A lone histidine lies among the aromatic and aliphatic side chains of a mostly helical site, with charged residues scattered around it. The site belongs to the FAD assembly factor SdhE from an unclassified Devosia, and the binder is a 119-residue nanobody. All structures and outcomes here are computed, and none has been measured.

The target sequence, possibly one domain of the protein: MTAGEEIAIRRKRLRYRAWHRGTKEMDLVLGPFADAHLENYDEAQLDKLEALMNEEDPPLLKWVLRQEEPPAHVDRSFLDLLIADHEARVAR

The starting nanobody: QVQLQESGGGLVQAGGSLRLSCAASGSISSIAVLGWYRQAPGKLRELVAAINSDGFTIYADSVKGRFTISRDNAKNTVYLQMNSLKAEDTAVYYCNAFESSGGRVDQYWGQGTQVTVSS

Here is the predicted structure of the unmutated complex.
């Protein structure tokens, strides 16, 4: 398996995880983000998305809706990018 | 306090290119997300592109492959390179800085620069 095939498989896996969170609310936060941006992400960007998707969904949703401050370990700059994307979609 | 000033707008023929710049001044956080939004007459303001402090980007579907956002942290400046312009790109383009801190989200907006694409 080539390096290009490995990252393509990782992108598909993360896209699947983004759409299959178990609630419609979280699917609609992460799924469209992955559909729109993931195919061009390198390993570093995939690491950032994966780290967010490894968080528990109830707190992650509260962070995205700006109802709760994320803890210090969360990459605030990447989370803010996800929030900007989500808010742009719901405003349409 | 943060101030944002856009430049580079104007009139361009369809198929042409423009490059927008936005200089940020004041106390901008090094982790702020910088972005471009646009508003056409009679429409809601929409996100065009955003870039975070690590250089990671998002783009609206309507501009993917034609527009490129970039930032120069040394100059506190964000750019939008707009290629293959179409009439539907006609709008006022606004620079935005977005940051969250201490349970607050602060957004800052420039005054806007007009882009008009003629056939």
């Amino acid at each position: 398996m080539t390096a290009g095939e490995e990252i393509a498989i990782r992108r598909k896996r993360l896209r699947y995880r983004a759409w299959h969170r178990g609630t419609k609310e979280m699917d609609l936060v992460l799924g469209p983000f992955a559909d729109a941006h993931l195919e061009n992400y390198d390993e570093a960007q995939l690491d950032k998305l994966e780290a967010l998707m490894n968080e528990e969904d109830p707190p992650l949703l509260k962070w995205v809706l700006r109802q709760e401050e994320p803890p210090a370990h969360v990459d605030r700059s990447f989370l803010d990018l996800l929030i900007a994307d989500h808010e742009a979609r719901v405003a349409r | 306090q943060v101030q944002l000033q856009e430049s580079g707008g104007g009139l361009v023929q369809a198929g042409g290119s423009l490059r927008l710049s936005c200089a940020a001044s004041g106390s901008i956080s090094s982790i702020a997300v910088l972005g471009w939004y646009r508003q056409a007459p009679g429409k809601l303001r929409e996100l065009v592109a955003a870039i975070n402090s690590d250089g990671f980007t998002i783009y609206a579907d309507s501009v993917k492959g034609r527009f490129t956002i970039s930032r120069d942290n040394a100059k506190n400046t964000v750019y939008l390179q707009m290629n293959s312009l179409k009439a539907e790109d006609t709008a006022v383009y606004y620079c935005n800085a977005f940051e969250s801190s201490g349970g607050r989200v602060d957004q800052y907006w420039g005054q806007g620069t007009q882009v008009t694409v003629s056939s």

Numbering runs sequentially along each chain and follows no antibody scheme. At the start, the nanobody's CDR2 lies across target H37, S77, F78 and L81, CDR1 sits by target R76 and D80, and CDR3 reaches toward target R66. A script chooses the edits, always in the nanobody, and each variant is compared with the incumbent, the best design so far.

## Variant 1: CDR1 and CDR2

Problem: What do A32S and S53L do to the starting design?

Solution: The modelled interface improves. Binder A32 has no stable contact, whereas serine's hydroxyl hydrogen-bonds to target D80. Binder L53 keeps the backbone bond to target S77 and trades the side-chain bond for packing. Binder S100 loses its backbone bond to target R76. The new link to D80 plausibly helps, though neither edit is tested alone. Both are carried forward.

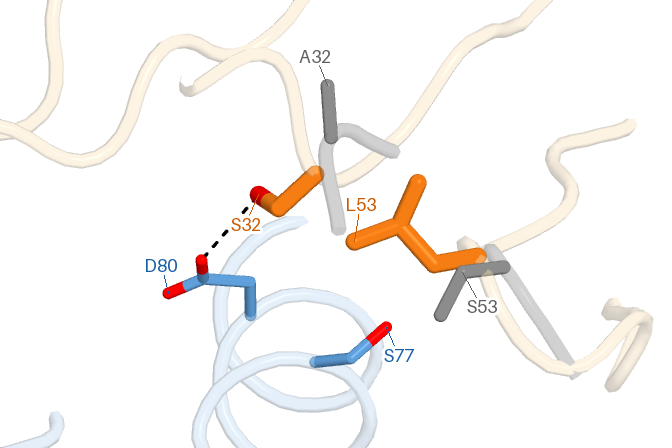
A32S and S53L beside target S77 and D80, with old side chains gray, new ones orange and target residues blue. These views use one predicted model apiece and draw its polar contacts as dashes; the discussion ignores those that don't recur across predictions.

## Variant 2: across the loops

Problem: How does the incumbent take S32A, L53H and S100L?

Solution: The modelled interface deteriorates sharply. Binder S32 and S100 both hydrogen-bond to target D80, and neither replacement can: A32 turns to target S77, and L100 rests against target R76. Binder H53 keeps only its backbone bond, and links to target Y41 and E69 vanish elsewhere. Depriving the D80 carboxylate of its hydroxyl partners is a likely cost.

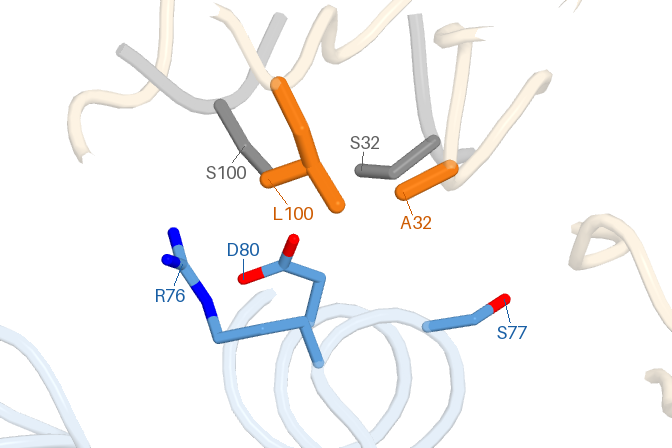
S32A and S100L with target R76, S77 and D80.

## Variant 3: aromatic side chains

Problem: What comes of V33Y, R104W and V105Y?

Solution: The set is computed to be unfavorable. Binder Y33 adds target A84 to the valine's contacts, W104 only grazes the target, and Y105 gains target I83 but loses a backbone bond to R66. Binder S100 also lets go of target D80, and binder T57 of target Y41. The extra bulk may disturb more than it adds.

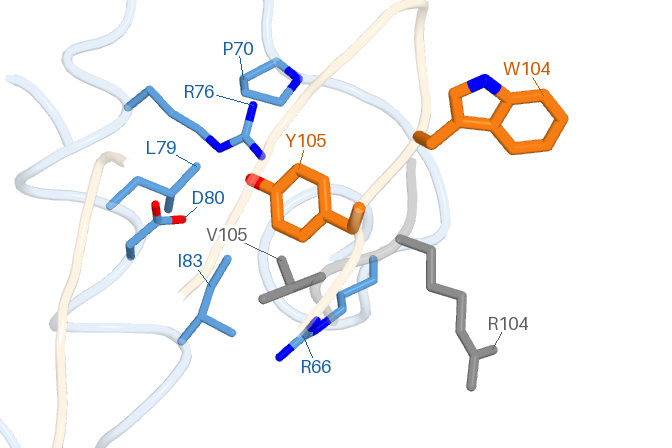
R104W and V105Y near target R66, R76, D80 and I83.

## Variant 4: around target L81

Problem: What happens with V33Y, N52E and I58Y?

Solution: These edits are predicted to be strongly deleterious, and the nanobody can no longer be placed reliably. All the replaced residues touch target L81 in the incumbent, and binder N52 also hydrogen-bonds to target S77. Crowding, or a charge beside the leucine, could be responsible, but there are no trustworthy new contacts to examine.

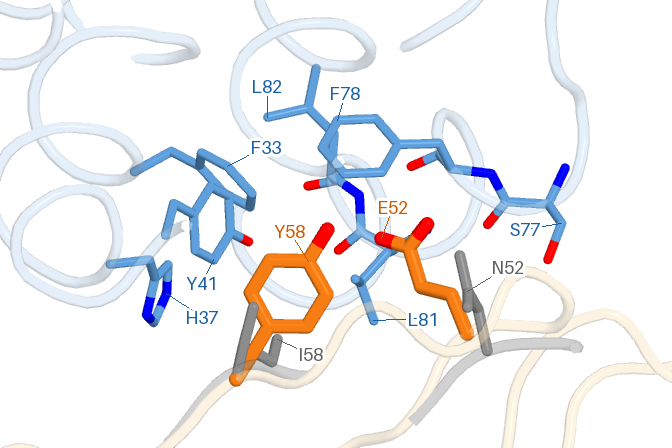
N52E and I58Y, laid onto the earlier design's pose, with target F33, H37, S77 and L81.

## Variant 5: positions 56 and 105

Problem: Where do F56M and V105Y take the design?

Solution: The pair is predicted to stabilize the complex. Binder M56 keeps the phenylalanine's contacts with target Q45, K48 and F78 and exchanges A44 for Y41. Nearby, binder D54 gains a salt bridge to target K48. Binder Y105 loses the valine's hold on target R66, so a better fit of the flexible methionine is the likelier explanation, though unproven. Both edits join the incumbent.

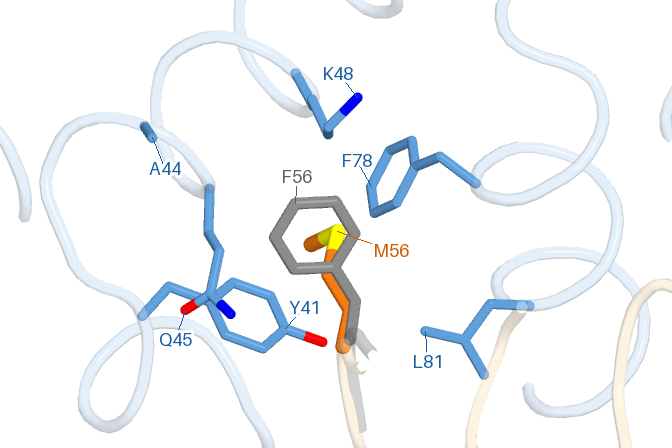
F56M among target Y41, A44, Q45, K48 and F78.

## Variant 6: serines

Problem: What is the effect of L53S, I58S and E99S?

Solution: The result is computed to be highly unfavorable. Binder I58 covers target F33, H37, L81 and D85. Serine hydrogen-bonds to D85 but no longer reaches F33. Binder S53 regains its side-chain bond to target S77, and position 99 has no stable contact either way. Lost nonpolar cover at 58 is a reasonable suspect.

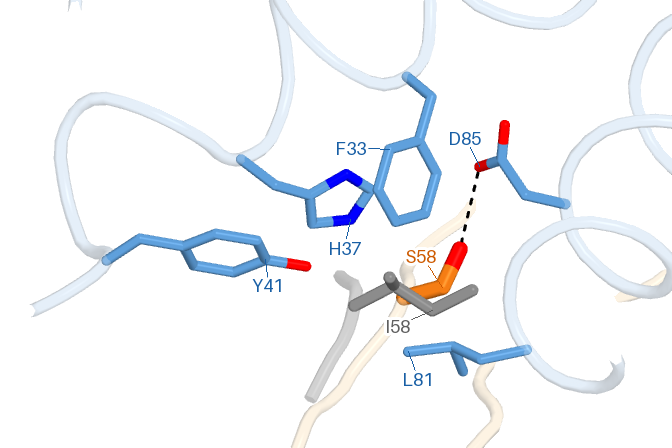
I58S with target F33, H37, L81 and D85.

## Variant 7: threonine and tyrosine

Problem: How do I58T and R104Y fare?

Solution: The modelled interface deteriorates. Binder T58 hydrogen-bonds to target H37 and D85, yet loses target F33, while binder T57 shifts its backbone bond from target Y41 to H37. Binder 104 stays clear of the target before and after. Polar bonds at 58 seem a poor substitute for isoleucine's hydrophobic fit.

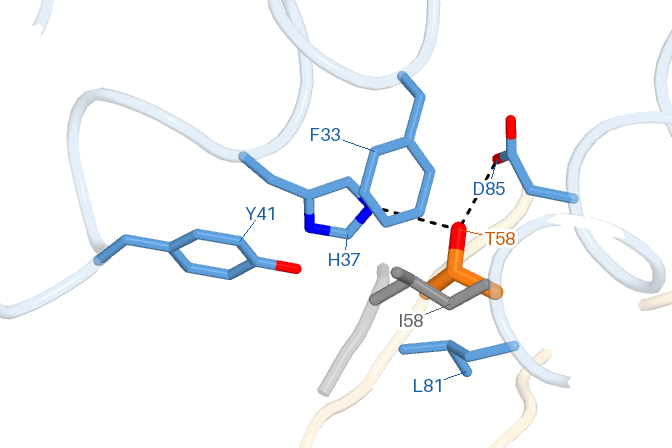
I58T with target F33, H37, Y41, L81 and D85.

## Variant 8: isoleucines

Problem: What do L53I and G102I bring?

Solution: They are predicted to be neutral, so the incumbent stays. Binder I53 stops packing against target S77 but keeps the backbone bond, which any ordinary side chain allows. Binder I102 touches target E69 where glycine had no stable contact, with no evident net benefit.

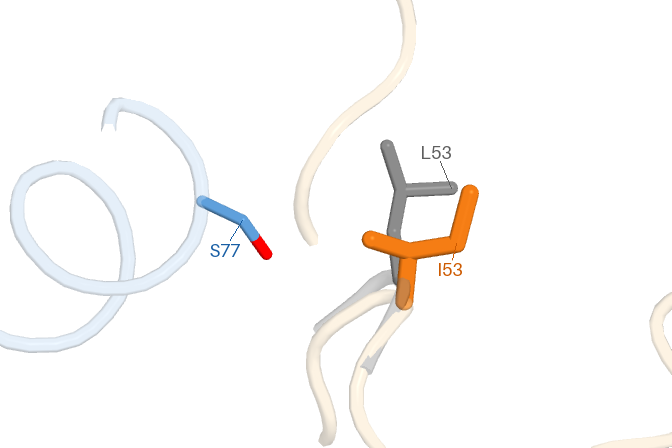
L53I beside target S77.

## Variant 9: positions 56 and 58

Problem: What follows from M56F with I58S?

Solution: The pair is predicted to destabilize the complex substantially. Binder F56 lacks methionine's contact with target Y41, and the binder's D54 salt bridge and T57 backbone bond disappear. Binder S58 hydrogen-bonds to target H37 and D85 but again misses F33. Either edit may contribute, although I58S is common to this variant and variant 6.

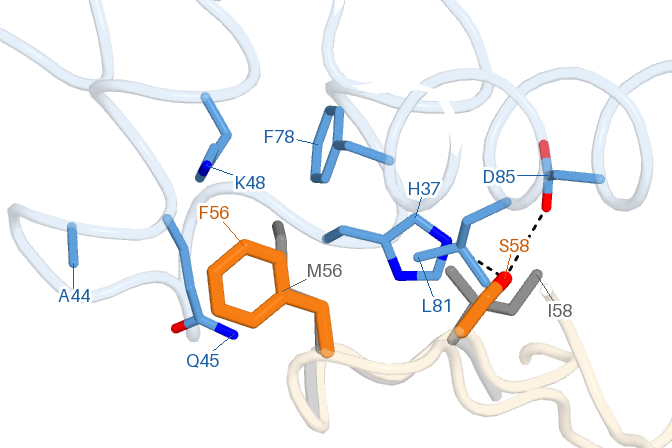
M56F and I58S with target H37, Q45, K48, F78, L81 and D85.

## Variant 10: tryptophan and histidine

Problem: How does the interface respond to L53W and S101H?

Solution: The modelled interface is essentially unchanged, and neither edit is kept. Binder W53 retains the backbone bond to target S77 without leucine's packing, suggesting that its large ring finds room away from the target. Binder 101 only skims target R76, whether serine or histidine.

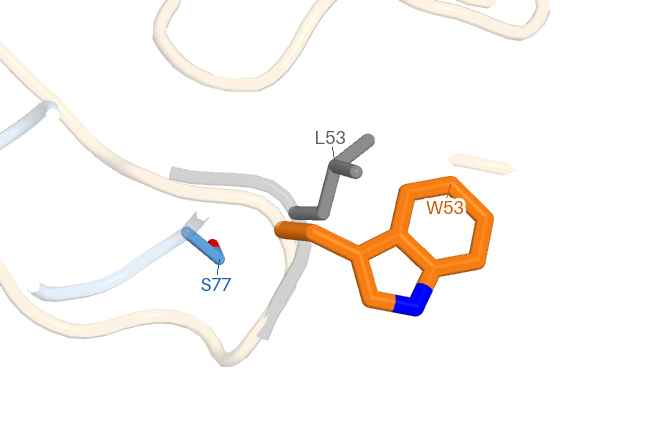
L53W beside target S77.

## Variant 11: phenylalanine and glutamate

Problem: What do L53F and G55E change?

Solution: The combination is computed to be neutral, leaving the incumbent in place. Binder F53 also holds target S77 through its backbone alone. Binder E55, like the glycine, merely brushes target Q45, so its charge has no clear partner. A new backbone bond from binder D54 to Q45 comes with lost contact between binder N52 and target L81.

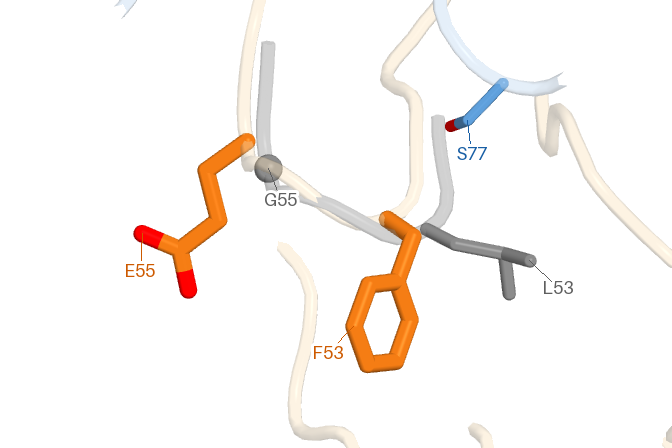
L53F and G55E, with target S77.

## Variant 12: neighbors in CDR2

Problem: What is the outcome of T57I and I58K?

Solution: A large deterioration of the modelled interface follows. Binder K58 forms a salt bridge with target D85, but gives up F33 and L81 and brings its positive charge near target R89. Binder I57 loses threonine's backbone bond to target Y41. The ion pair apparently cannot repay these losses.

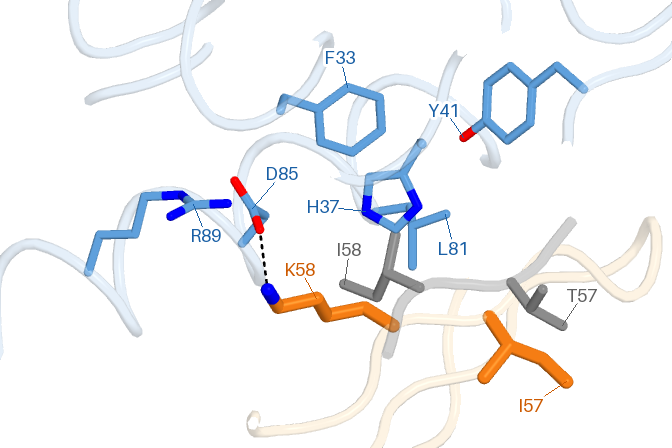
T57I and I58K with target F33, Y41, L81, D85 and R89.

## Variant 13: phenylalanine and leucines

Problem: What do N52F, G102L and G103L do together?

Solution: They are predicted to be severely deleterious, and no dependable binding arrangement emerges. Binder N52 hydrogen-bonds to both the backbone and side chain of target S77, which a phenyl ring cannot do. The glycines have little target contact, but replacing them may restrict how CDR3 bends. The effects cannot be separated.

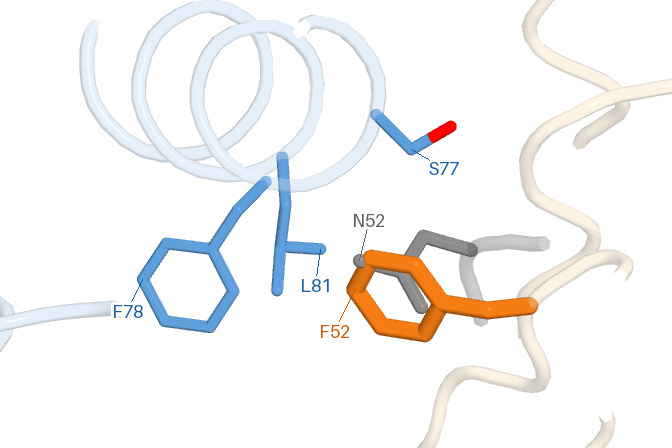
N52F with target S77, F78 and L81.

## Variant 14: CDR1 and CDR3

Problem: How do S32T, F98I and R104Y compare with the incumbent?

Solution: The set is predicted to be beneficial. Binder T32 keeps the hydrogen bond to target D80 and adds packing and a backbone bond to target S77. Binder I98 sits against D80, whereas phenylalanine met target I83 and A84. Binder Y104 lightly touches target R76, which binder S100 now hydrogen-bonds. A snugger fit along this stretch may explain the gain. All three edits are carried forward.

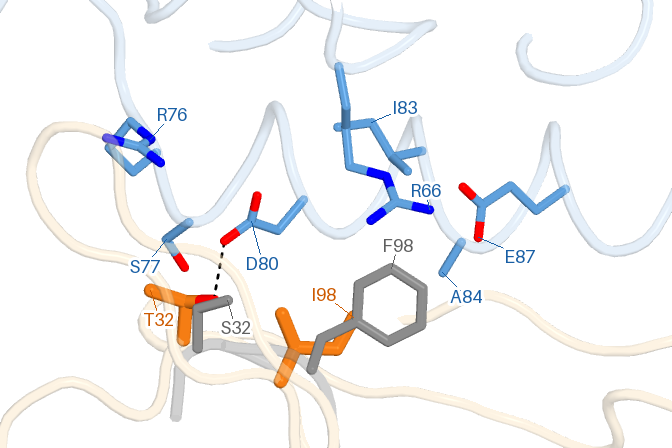
S32T and F98I with target R76, S77, D80, I83 and A84.

## Variant 15: added charges

Problem: What results from V33E and Y59R?

Solution: The pair is predicted to destabilize the complex. Binder E33 hydrogen-bonds to the backbone of target L81 but loses valine's contact with D80, as binder T32 loses its packing there. An acid probably sits poorly so near that aspartate. Binder 59 stays peripheral, though binder K64 releases target A36.

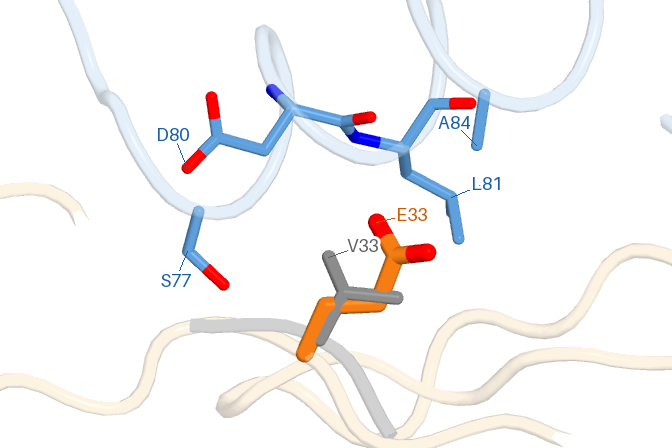
V33E with target S77, D80, L81 and A84.

## Variant 16: along CDR2

Problem: What do L53V, D54N and Y59W amount to?

Solution: They are predicted to be neutral and are not retained. Binder N54 gives up the salt bridge to target K48, but escapes the like charge of target D75 and hydrogen-bonds to S77. Binder V53 loses the backbone bond to S77, while W59 settles against target H37. Gains and losses seem to cancel, so the salt bridge looks replaceable.

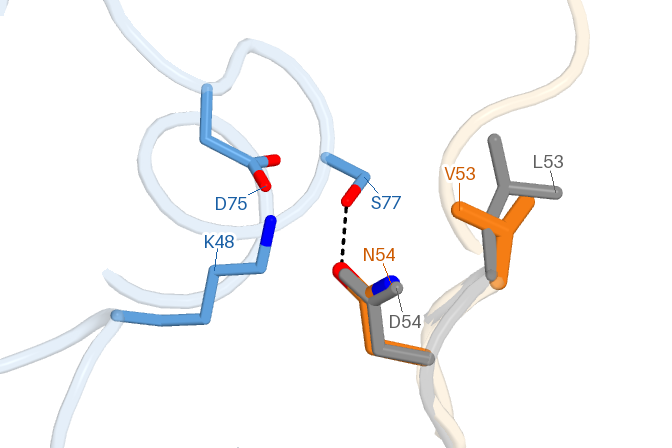
L53V and D54N with target K48, D75 and S77.

## Variant 17: moving tyrosines

Problem: How does the design take M56Y, Y59T and Y105I?

Solution: The edits are computed to be very unfavorable. Binder Y56 loses contact with target Y41, and binder D54 and T57 lose their bonds to target Q45, K48 and Y41. Contacts at binder 59 and 105 change little. The pattern resembles variant 9, suggesting that a rigid ring at 56 displaces its neighbors.

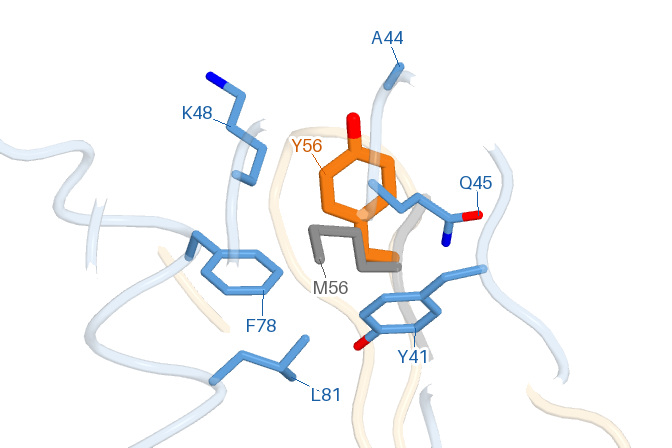
M56Y among target Y41, Q45, K48, F78 and L81.

## Variant 18: mostly CDR3

Problem: What comes of Y59F, G102Y and Y105R?

Solution: The modelled interface neither improves nor deteriorates appreciably, and the incumbent stands. Binder R105 forms a salt bridge with target D80 but lies against the like-charged R66. Binder Y102 loses glycine's backbone bond to target R76, and F59 remains marginal. Attraction and repulsion may roughly balance.

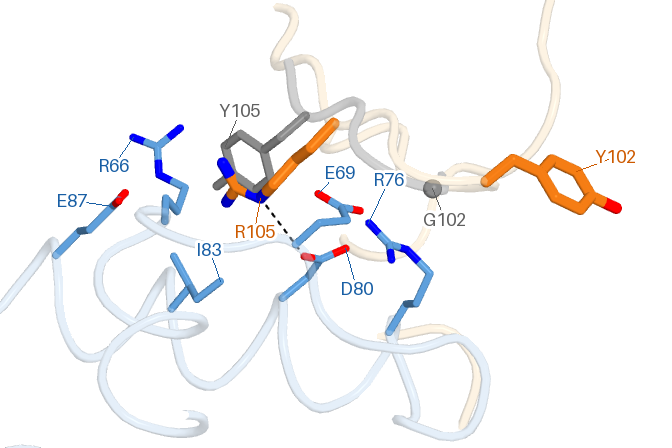
G102Y and Y105R with target R66, R76 and D80.

## Variant 19: valine and lysine

Problem: What is the effect of M56V and I98K?

Solution: The pair is computed to make little difference and is not kept. Binder V56 retains target Y41, Q45 and F78, exchanging K48 for L81, so a smaller aliphatic residue seems to serve here. Binder K98 moves from target D80 to A84 without forming a salt bridge.

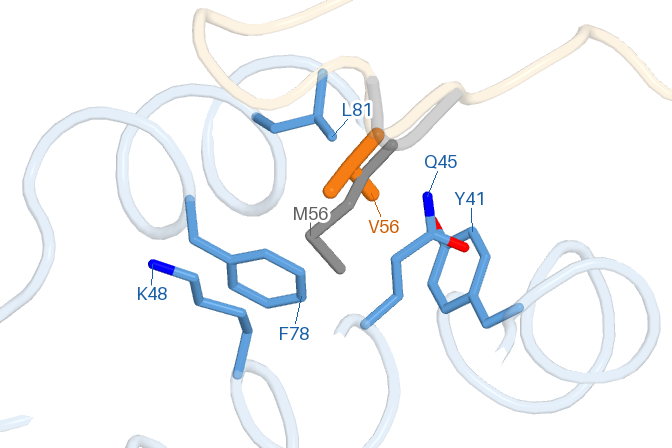
M56V among target Y41, Q45, K48, F78 and L81.

## The resulting design

Variant 14 is the best overall. Its modelled interface is confidently predicted and greatly improved over the start, with the net edits A32T, S53L, F56M, F98I, R104Y and V105Y.

Its sequence: QVQLQESGGGLVQAGGSLRLSCAASGSISSITVLGWYRQAPGKLRELVAAINLDGMTIYADSVKGRFTISRDNAKNTVYLQMNSLKAEDTAVYYCNAIESSGGYYDQYWGQGTQVTVSS

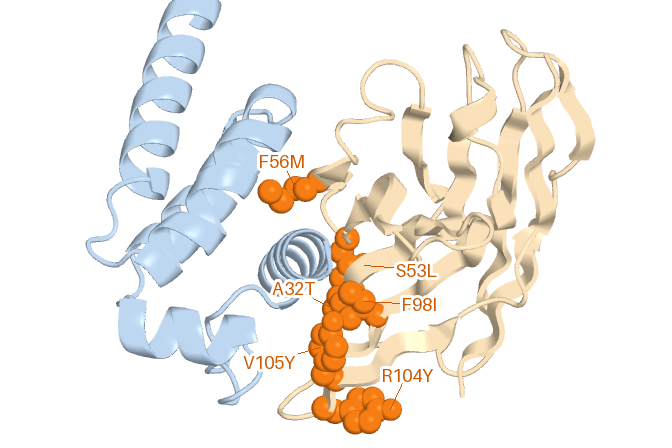
The final complex, with the target pale blue, the binder pale orange and side chains that differ from the start as orange spheres.

## What this target wants

Because edits come in groups, these preferences are inferred from patterns across variants.

The predictions favor nonpolar cover from CDR2. Binder I58 spans target F33, H37 and L81, and every variant that replaces it fares worse, even with new polar bonds. At binder 56, methionine or valine reaches target Y41 and F78, and appears preferable to an aromatic ring.

Along target S77 and D80, the predictions favor compact hydrogen-bonding residues: threonine or serine at binder 32, asparagine at 52 and serine at 100, with a small hydrophobic valine at 33. Binder 53 works mainly through its backbone and accepts varied hydrophobic side chains, while 59 and much of CDR3 look permissive.

The predictions argue against bulk or acid at binder 33 and 52, against stripping hydroxyl partners from target D80, and against trading the hydrophobic fit at binder 58 for a hydrogen bond or salt bridge.